# Interface edits in an antibody Fv modelled against RPABC1

## Starting design

The starting design was an antibody Fv positioned against a segment of RPABC1, an amniote subunit shared by RNA polymerases I, II and III. All structures and binding changes reported here came from a computational model, and none was measured. Residues are numbered sequentially along each chain, not by an antibody scheme.

Target sequence: MDDEEETYRLWKIRKTIMQLCHDRGYLVTQDELDQTLEEFKAQFGDKPSEGRPRRTDLTVLVAHNDDPTDQMFVFFPGGCPAGA

Starting design: VH: EVQLQQSGPELVQPGASVKISCKTSGYTFTSSIMHWVKQSHGKSLEWIGGIDPGNGVTSYKQSFKDKATLTVDKSSSTAYMELNSLTSEDSAVYYCATSSLRYWGQGTLVTVSA VL: DILLTQSPAILSVSPGERVSFSCRASQSVSVFLHWFQQRINGSPRLLIEYTSDSLSGIPSRFSGSGSGTDFTLTINSVESEDIADYYCQQTSGNSWTFGSGTKLEIK

Here is the predicted structure of the unmutated complex.
Amino acid sequence: MDDEEETYRLWKIRKTIMQLCHDRGYLVTQDELDQTLEEFKAQFGDKPSEGRPRRTDLTVLVAHNDDPTDQMFVFFPGGCPAGA
Amino acid sequence: EVQLQQSGPELVQPGASVKISCKTSGYTFTSSIMHWVKQSHGKSLEWIGGIDPGNGVTSYKQSFKDKATLTVDKSSSTAYMELNSLTSEDSAVYYCATSSLRYWGQGTLVTVSA
Amino acid sequence: DILLTQSPAILSVSPGERVSFSCRASQSVSVFLHWFQQRINGSPRLLIEYTSDSLSGIPSRFSGSGSGTDFTLTINSVESEDIADYYCQQTSGNSWTFGSGTKLEIK
């Protein structure tokens, strides 16, 4: 999978997870929900083969709308492990 | 509500220049690339180029590199495209569009009189 | 430049019919193929991005499919408001191009 396709995959996975968090009552900004691939590339990079983005850069903390102490880290574990 | 409001139609002489504006509202101007698209008489759509309003970096389709100049004014949330050395081949409707082409201006008709 | 060939140039259908628009790329564009609608005197409107991804505010009767070089936009039950020109666009790499369009007419 080349960098262009892997960047698209990472963006789509992250966007899907943000929508799921929002649907479950976690506070996700409209900017996160509506982030385009161009915006994702600008924020995180588009060269996964060169380590951009690093997976830790994609991590986000979301808080629940009804209880801000109910928080969740969303992690994006490695996209390159051979044979995992 | 995201809005992109373009300047009005232009009737110009061959050899002149024209500068089209695209005033934006309803989103963070610096968060998305502003793209420009030409629609020639008939149906053809052509990507001209794009500009990152945060840092002013531009990218152009090679055929438009010497024709178009893209700029932004962050203080007024307005993008501009200047077309130089106009010929009849430049007569078209020109659009600005942003957020990966999700939001489009209404178009600006440029007519280069023979 | 990657050439996008749209066929046919004109589709003429009755309300309620299923219609499909074809777009073929001169080389693979992976999933980076998008569809636009343009009504008379209107600006282009993004319908489907990345081959098949739906967008908020677009009626569910619109869907996209395909991969690589062969892509299809489908309207499963045409309505009179769907009278428009339809364009495909690719964004693979740095060379963005549009197809020549297919006009949808209602008989």

The heavy chain sat against an acidic stretch of the target. Its H35 and S100 hydrogen-bonded to target E38, with S100 also resting on target loop residue T36, while its S32 bonded to target E39. Heavy-chain I33 and light-chain W96 flanked target E38.

The light chain covered the target's first helix. Its V31, F32 and Y50 gathered around target Y8, with Y50 also reaching target W11 and L37. Light-chain S30 hydrogen-bonded to target E5, light-chain S92 and G93 bonded to target E4, and light-chain D53 formed a salt bridge with target K12.

Each mutant was built on and compared with the best design so far, called the template.

## Light-chain S30N/F32Y/E49Y/S92E

For the S30N/F32Y/E49Y/S92E mutant, we would expect weaker binding than the template's, and it was dropped. It could not be placed reliably, so its contacts were unknown. Light-chain S92E put a carboxylate where serine had bonded to target E4, making repulsion plausible. The other edits altered the light-chain surface facing target E5, Y8 and W11 and could also have contributed.

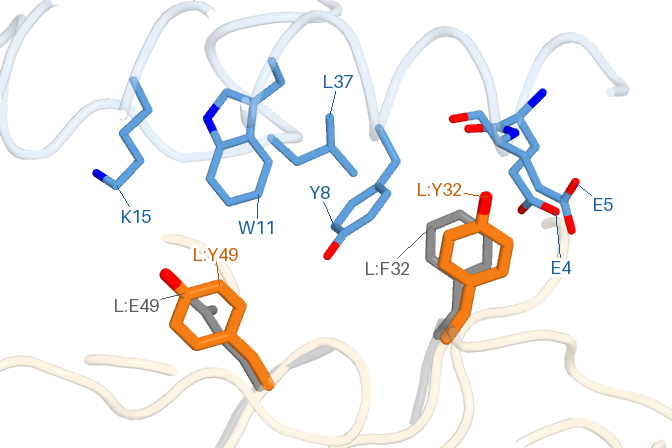
Light-chain F32Y/E49Y overlaid on the template's pose near target E4, E5, Y8 and W11, with old side chains gray, new ones orange and target residues blue. Only one of the repeated predictions is pictured each time, with dashes for its possible hydrogen bonds; the text follows the consensus of the predictions, so the two can differ.

## Heavy-chain R102Y with light-chain S30R/V31I/Y50F

There was reason to expect that R102Y with S30R/V31I/Y50F would weaken binding, so the template stayed. No dependable pose emerged. Light-chain S30, V31 and Y50 had all engaged the first helix, whereas heavy-chain R102 had only grazed target T36. Although arginine could in principle pair with target E5, the combination showed no benefit.

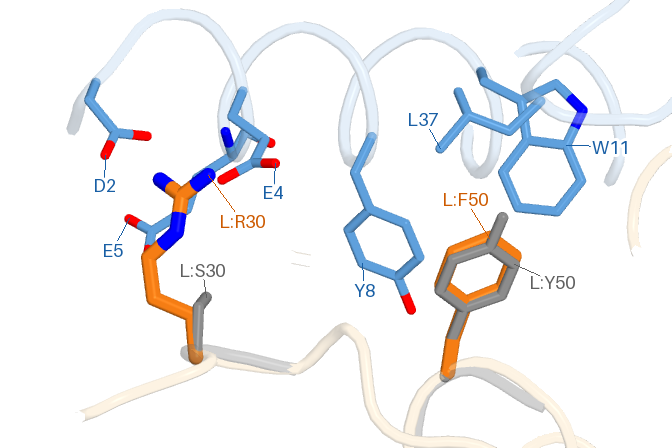
Light-chain S30R/Y50F overlaid on the template's pose near target E5, Y8, W11 and L37.

## Heavy-chain S100D with light-chain G93N/N94S

S100D with G93N/N94S was predicted to make the Fv bind worse and was not kept. Its placement was uncertain. The edits replaced heavy-chain S100, a hydrogen-bond partner of target E38, and light-chain G93, whose backbone had bonded to target E4. Light-chain N94 had made no stable contact. The loss could not be assigned to any one edit.

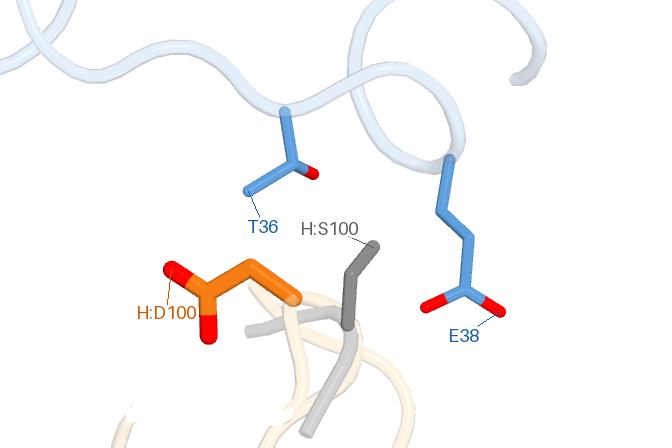
Heavy-chain S100D overlaid on the template's pose beside target T36 and E38.

## Heavy-chain S31R/V57K with light-chain S95T

The modelled grip tightened with S31R/V57K and S95T, and this mutant became the template. Heavy-chain S31 had only brushed target E39. Arginine, long and positively charged, formed salt bridges with target D31 and E39 and hydrogen-bonded to the D31 backbone. The other edited positions had no stable target contact before or after, making arginine the likeliest contributor, although it was not tested alone.

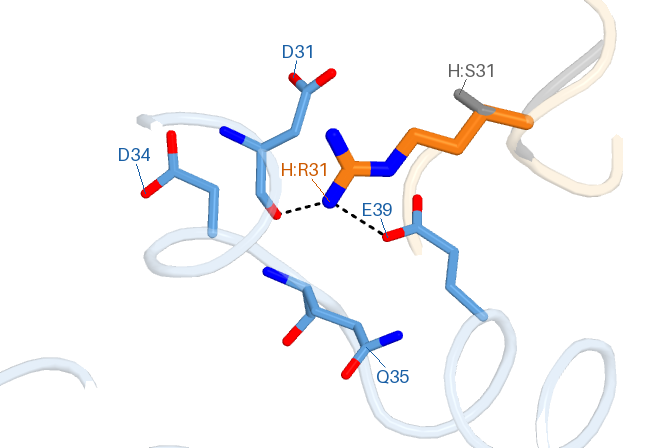
Heavy-chain S31R among target D31, D34, Q35 and E39.

## Heavy-chain R31S with light-chain G93S

For R31S with G93S, the expected binding was weaker, and the template was retained. Restoring heavy-chain S31 removed the salt bridges to target D31 and E39. Light-chain S93 lacked the backbone bond that glycine had made to target E4, and light-chain S30 lost its packing against target E5. Losses on both chains probably mattered.

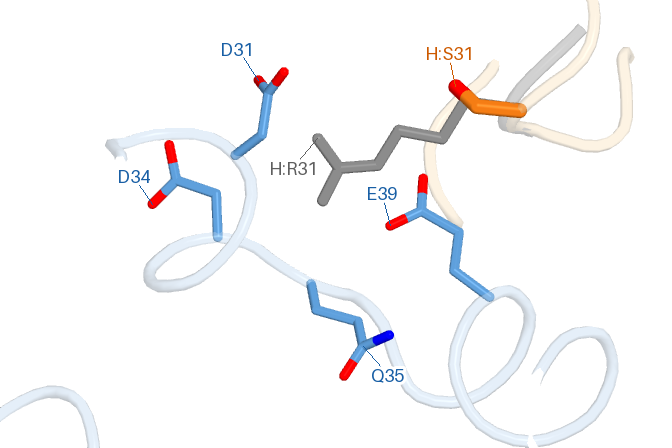
Heavy-chain R31S among target D31, D34, Q35 and E39.

## Heavy-chain S32F with light-chain T91M/G93E

There was reason to expect much weaker binding from S32F with T91M/G93E, which was discarded. The model found no convincing placement. Phenylalanine could not supply the side-chain hydrogen bond that serine offers, and heavy-chain S32 had been bonded to target E39. Light-chain G93E added negative charge near target E4, which light-chain T91 had only skimmed. Either the bulk or the charge could have been responsible.

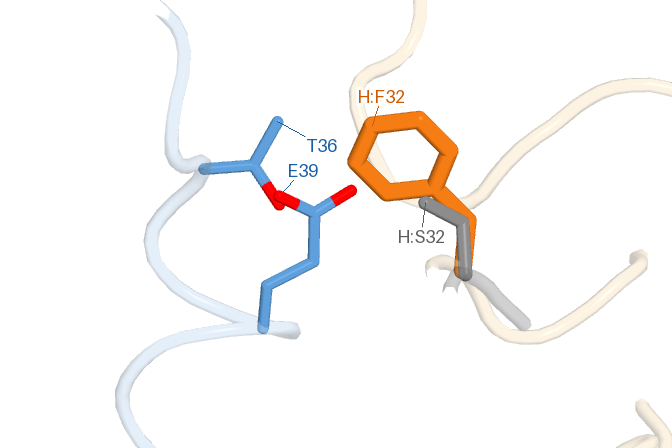
Heavy-chain S32F overlaid on the template's pose near target T36 and E39.

## Heavy-chain R31I with light-chain S92H

R31I with S92H was predicted to make the Fv bind better, and both edits were carried forward. Heavy-chain I31 gave up the salt bridges but still lay against target D31. Light-chain H92 kept the hydrogen bond to target E4 and added packing against it, while light-chain S30 lost its packing against target E5. The larger histidine may have offset these losses, but the contacts did not fully explain the gain.

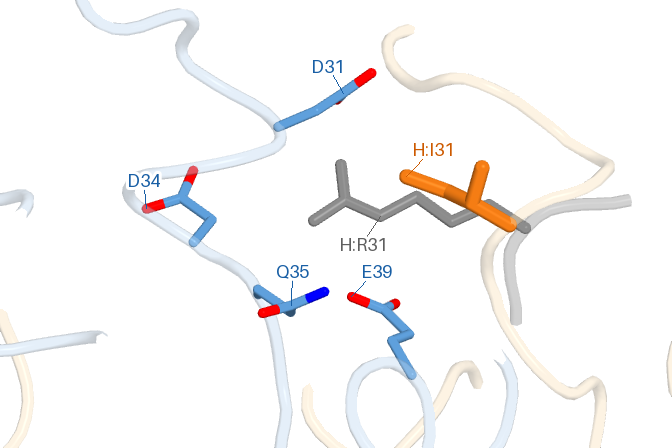
Heavy-chain R31I among target D31, D34, Q35 and E39.

## Heavy-chain S99D/S100A

The computed grip loosened sharply with S99D/S100A, and the template stood. Heavy-chain S99 had nestled against target T36, E38 and E39, whereas aspartate brought a like charge close to E39. Heavy-chain A100 still touched target T36 and E38 but lost the backbone bond to E38. Repulsion and the missing bond apparently outweighed new packing by heavy-chain I31 and R102.

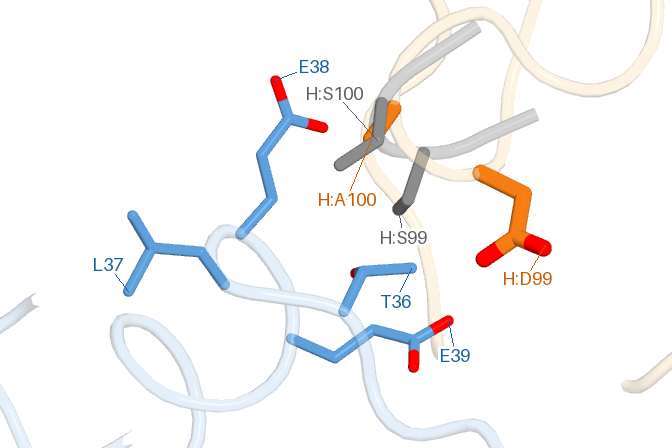
Heavy-chain S99D/S100A beside target T36, L37, E38 and E39.

## Heavy-chain I33R with light-chain S30Y

For I33R with S30Y, we would expect far weaker binding, and the mutant was set aside. Its pose was unresolved. Heavy-chain I33 had rested against target E38, and light-chain S30 had bonded to target E5. Both replacements were larger, so crowding was possible despite arginine's complementary charge.

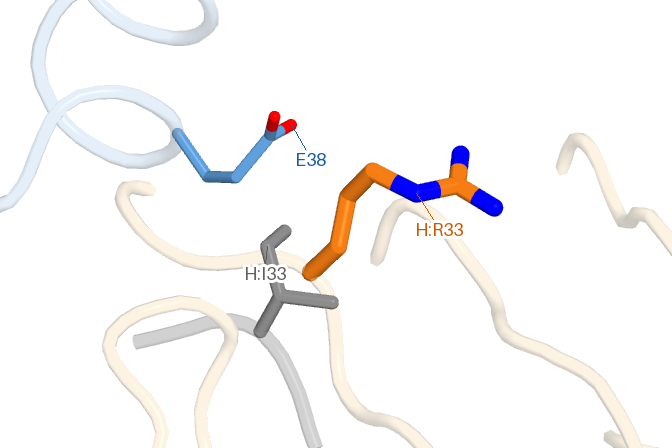
Heavy-chain I33R beside target E38.

## Heavy-chain I33K with light-chain W96Y

There was reason to expect that I33K with W96Y would leave binding about the same, so the template was unchanged. Heavy-chain K33 only grazed target E38, forming no salt bridge, and heavy-chain H35 lost its packing there. Light-chain Y96 hydrogen-bonded to target E38 in place of the tryptophan's packing, and heavy-chain S99 gained bonds to target T36 and E38. The gains and losses seemed to cancel.

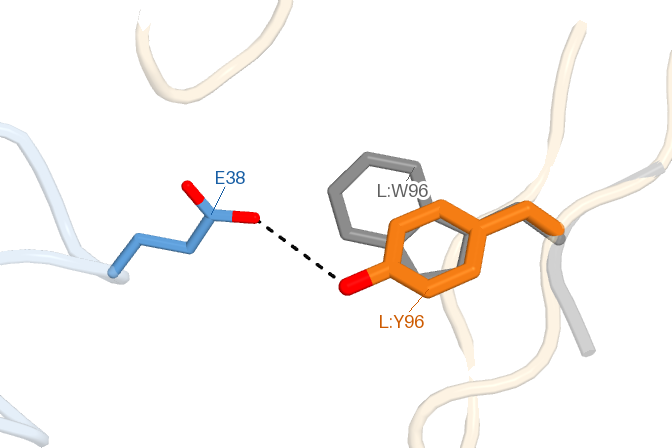
Light-chain W96Y beside target E38.

## Heavy-chain I33L/S100N with light-chain F32Y/Y50G

I33L/S100N with F32Y/Y50G was predicted to make the Fv bind far worse and was rejected. No reliable complex was obtained. Light-chain Y50G removed the ring that had spanned target Y8, W11 and L37, plausibly a costly loss of surface. However, light-chain F32Y also changed a neighbour of target Y8, and both heavy-chain edits altered partners of target E38.

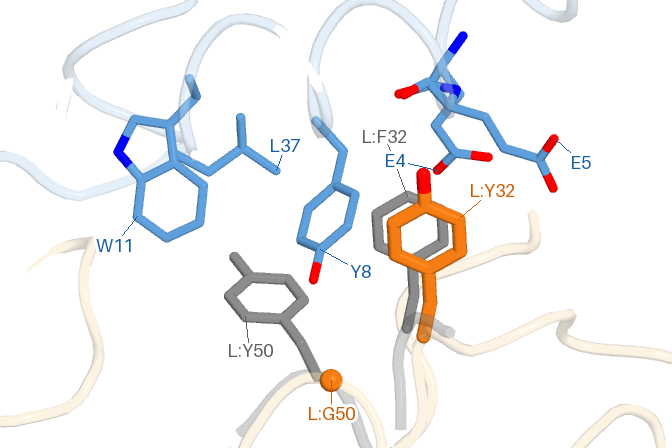
Light-chain F32Y/Y50G overlaid on the template's pose near target E4, Y8, W11 and L37.

## Heavy-chain D52V with light-chain F32Y

The predicted grip loosened greatly with D52V and F32Y, and neither was kept. The binding geometry was uncertain. Heavy-chain D52 had made only slight contact with target A42, while light-chain F32 had lain against target E4 and Y8. Every mutant containing F32Y had fared worse, suggesting that the added hydroxyl fitted poorly, though that edit was never isolated.

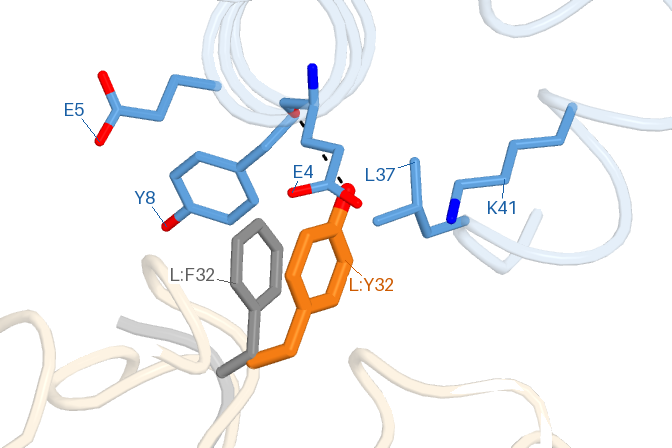
Light-chain F32Y near target E4, E5, Y8 and L37.

## Heavy-chain I33P with light-chain N94S

For I33P with N94S, the expected binding was stronger, and this mutant became the template. Heavy-chain P33 preserved the packing against target E38, and heavy-chain S99 gained hydrogen bonds to target T36 and E38. Light-chain position 94 remained without stable contact. The same S99 bonds had appeared in the I33K mutant without a net gain, so compact proline may have helped by allowing them while keeping its own contact.

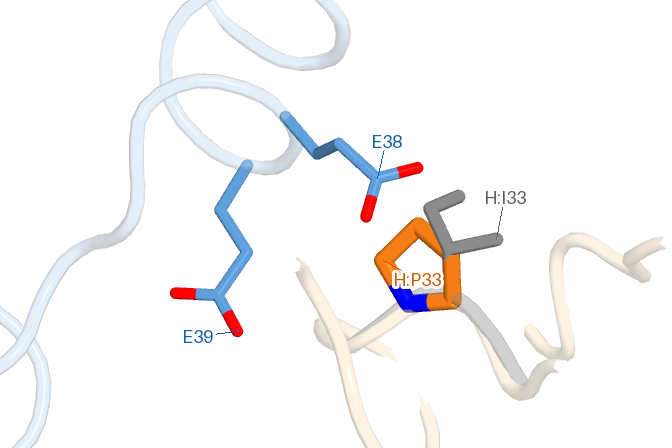
Heavy-chain I33P beside target E38 and E39.

## Heavy-chain D52N/S100D with light-chain T91D/W96K

There was reason to expect that D52N/S100D with T91D/W96K would strengthen binding, and all were carried forward. Heavy-chain D100 kept its backbone bond to target E38 and added bonds to the backbone of target L37 and E38. Backbone amides can donate hydrogen bonds to a carboxylate, which may have compensated for the nearby like charge of E38.

Heavy-chain S99 exchanged its bond to target E38 for one to E39, heavy-chain S32 gained packing against that residue, and light-chain G93 regained a backbone bond to target E4. Heavy-chain N52 and light-chain D91 and K96 only brushed the target, though lysine may have eased the local negative charge. Since S100D had earlier appeared in a mutant predicted to be weaker, any benefit probably depended on its surroundings.

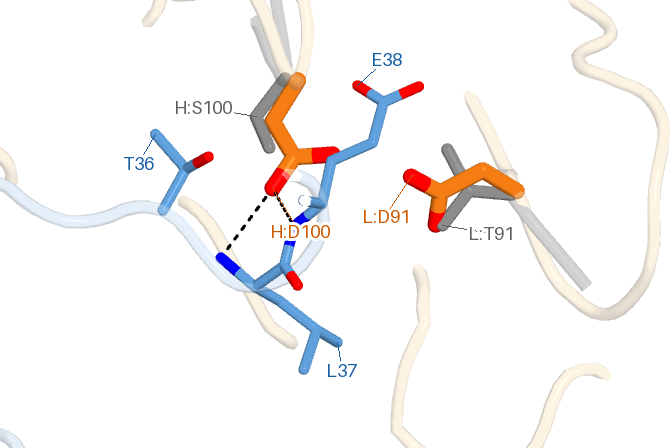
Heavy-chain S100D and light-chain T91D, shown with target T36, L37 and E38.

## Heavy-chain H35K with light-chain G93H

H35K with G93H was predicted to make the Fv bind far worse, and the template was retained. Heavy-chain K35 lost the histidine's hydrogen bond and packing with target E38. Heavy-chain T28 and I31 also lost contacts with target D31, as did S32 with target E39. Light-chain H93 kept the backbone bond to target E4 and added bonds to target D2 and E4, so the heavy-chain disruption was the likelier cause.

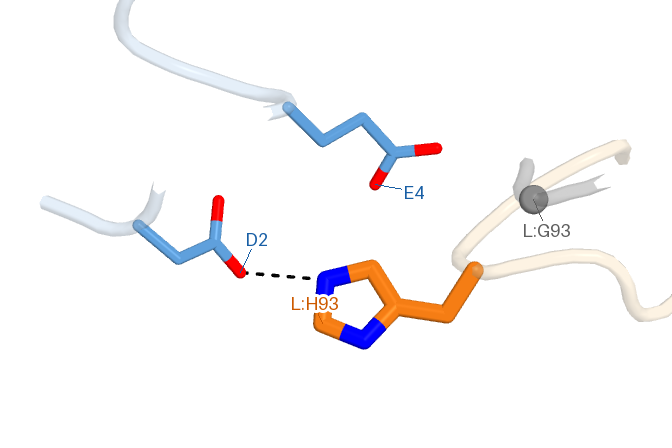
Light-chain G93H beside target D2 and E4.

## Heavy-chain T28S with light-chain D53V

The modelled grip loosened with T28S and D53V, which were dropped. Heavy-chain T28 had hydrogen-bonded to target D31, but serine only skimmed it despite retaining a hydroxyl. Uncharged light-chain V53 lost the salt bridge to target K12. Either loss could account for the result.

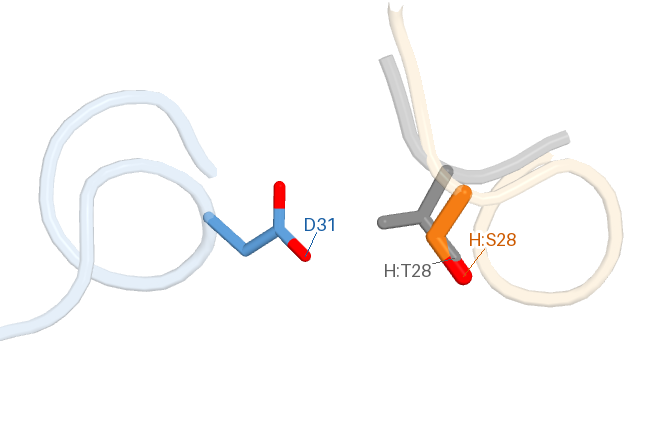
Heavy-chain T28S beside target D31.

## Heavy-chain I31L/D100N

For I31L/D100N, we would expect much weaker binding, and the template stayed. Heavy-chain L31 met target D31 as isoleucine had. Heavy-chain N100 still lay against target E38 but lost its hydrogen bonds and its contact with target T36, while heavy-chain S99 lost bonds to target T36 and E39. This suggested that the carboxylate had helped organise CDR-H3, a role the neutral amide did not fill.

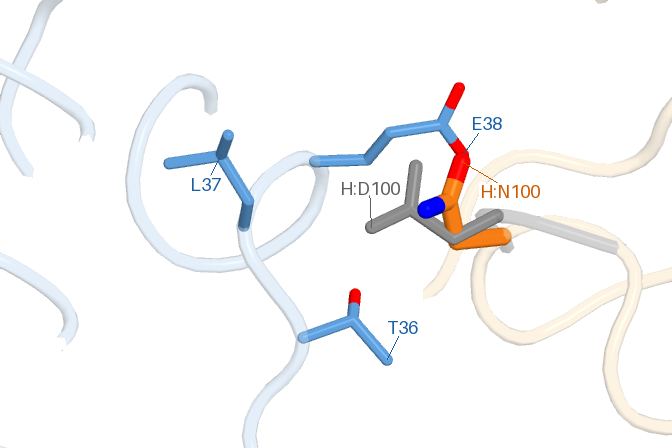
Heavy-chain D100N beside target T36, L37 and E38.

## Final design

The best design was the template established by heavy-chain D52N/S100D with light-chain T91D/W96K. Overall, it carried heavy-chain S31I/I33P/D52N/V57K/S100D and light-chain T91D/S92H/N94S/S95T/W96K. It was predicted to bind far better than the starting design, with moderate confidence in the modelled interface.

Final design: VH: EVQLQQSGPELVQPGASVKISCKTSGYTFTISPMHWVKQSHGKSLEWIGGINPGNGKTSYKQSFKDKATLTVDKSSSTAYMELNSLTSEDSAVYYCATSDLRYWGQGTLVTVSA VL: DILLTQSPAILSVSPGERVSFSCRASQSVSVFLHWFQQRINGSPRLLIEYTSDSLSGIPSRFSGSGSGTDFTLTINSVESEDIADYYCQQDHGSTKTFGSGTKLEIK

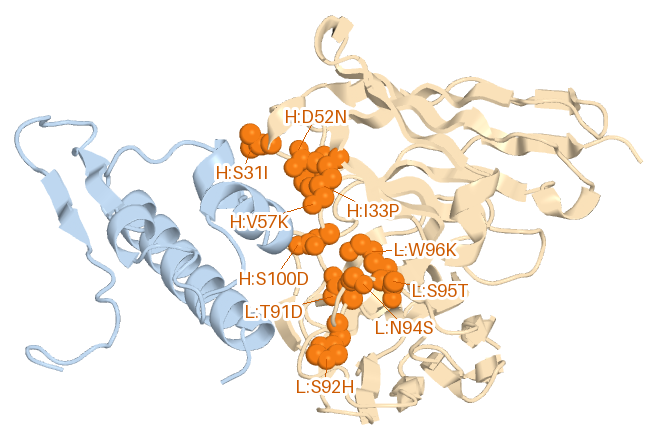
The whole final complex, with the target pale blue, the binder pale orange and side chains that differ from the start as orange spheres.

## What the target asks of a binder

Around target T36 to E39, the predictions favored precisely placed hydrogen-bonding groups: heavy-chain S32, H35 and S99, with compact P33 alongside and, in the final setting, D100 bonding to the target backbone. Near target D31, they favored heavy-chain threonine at 28, with isoleucine or arginine at 31.

Along the first helix, they favored aromatic light-chain F32 and Y50 with hydrophobic V31 around target Y8. Polar support came from light-chain S30 at target E5, H92 and the G93 backbone at target E4, and acidic D53 opposite target K12.

The predictions argued against bulk at heavy-chain 32, acid at heavy-chain 99, tyrosine at light-chain 32 and loss of the ring at light-chain 50. Positive charge was no general remedy for this acidic surface, since mutants with lysine or arginine at heavy-chain 33, or lysine at 35, brought no predicted gain. Because every mutant combined edits, these preferences remain inferences.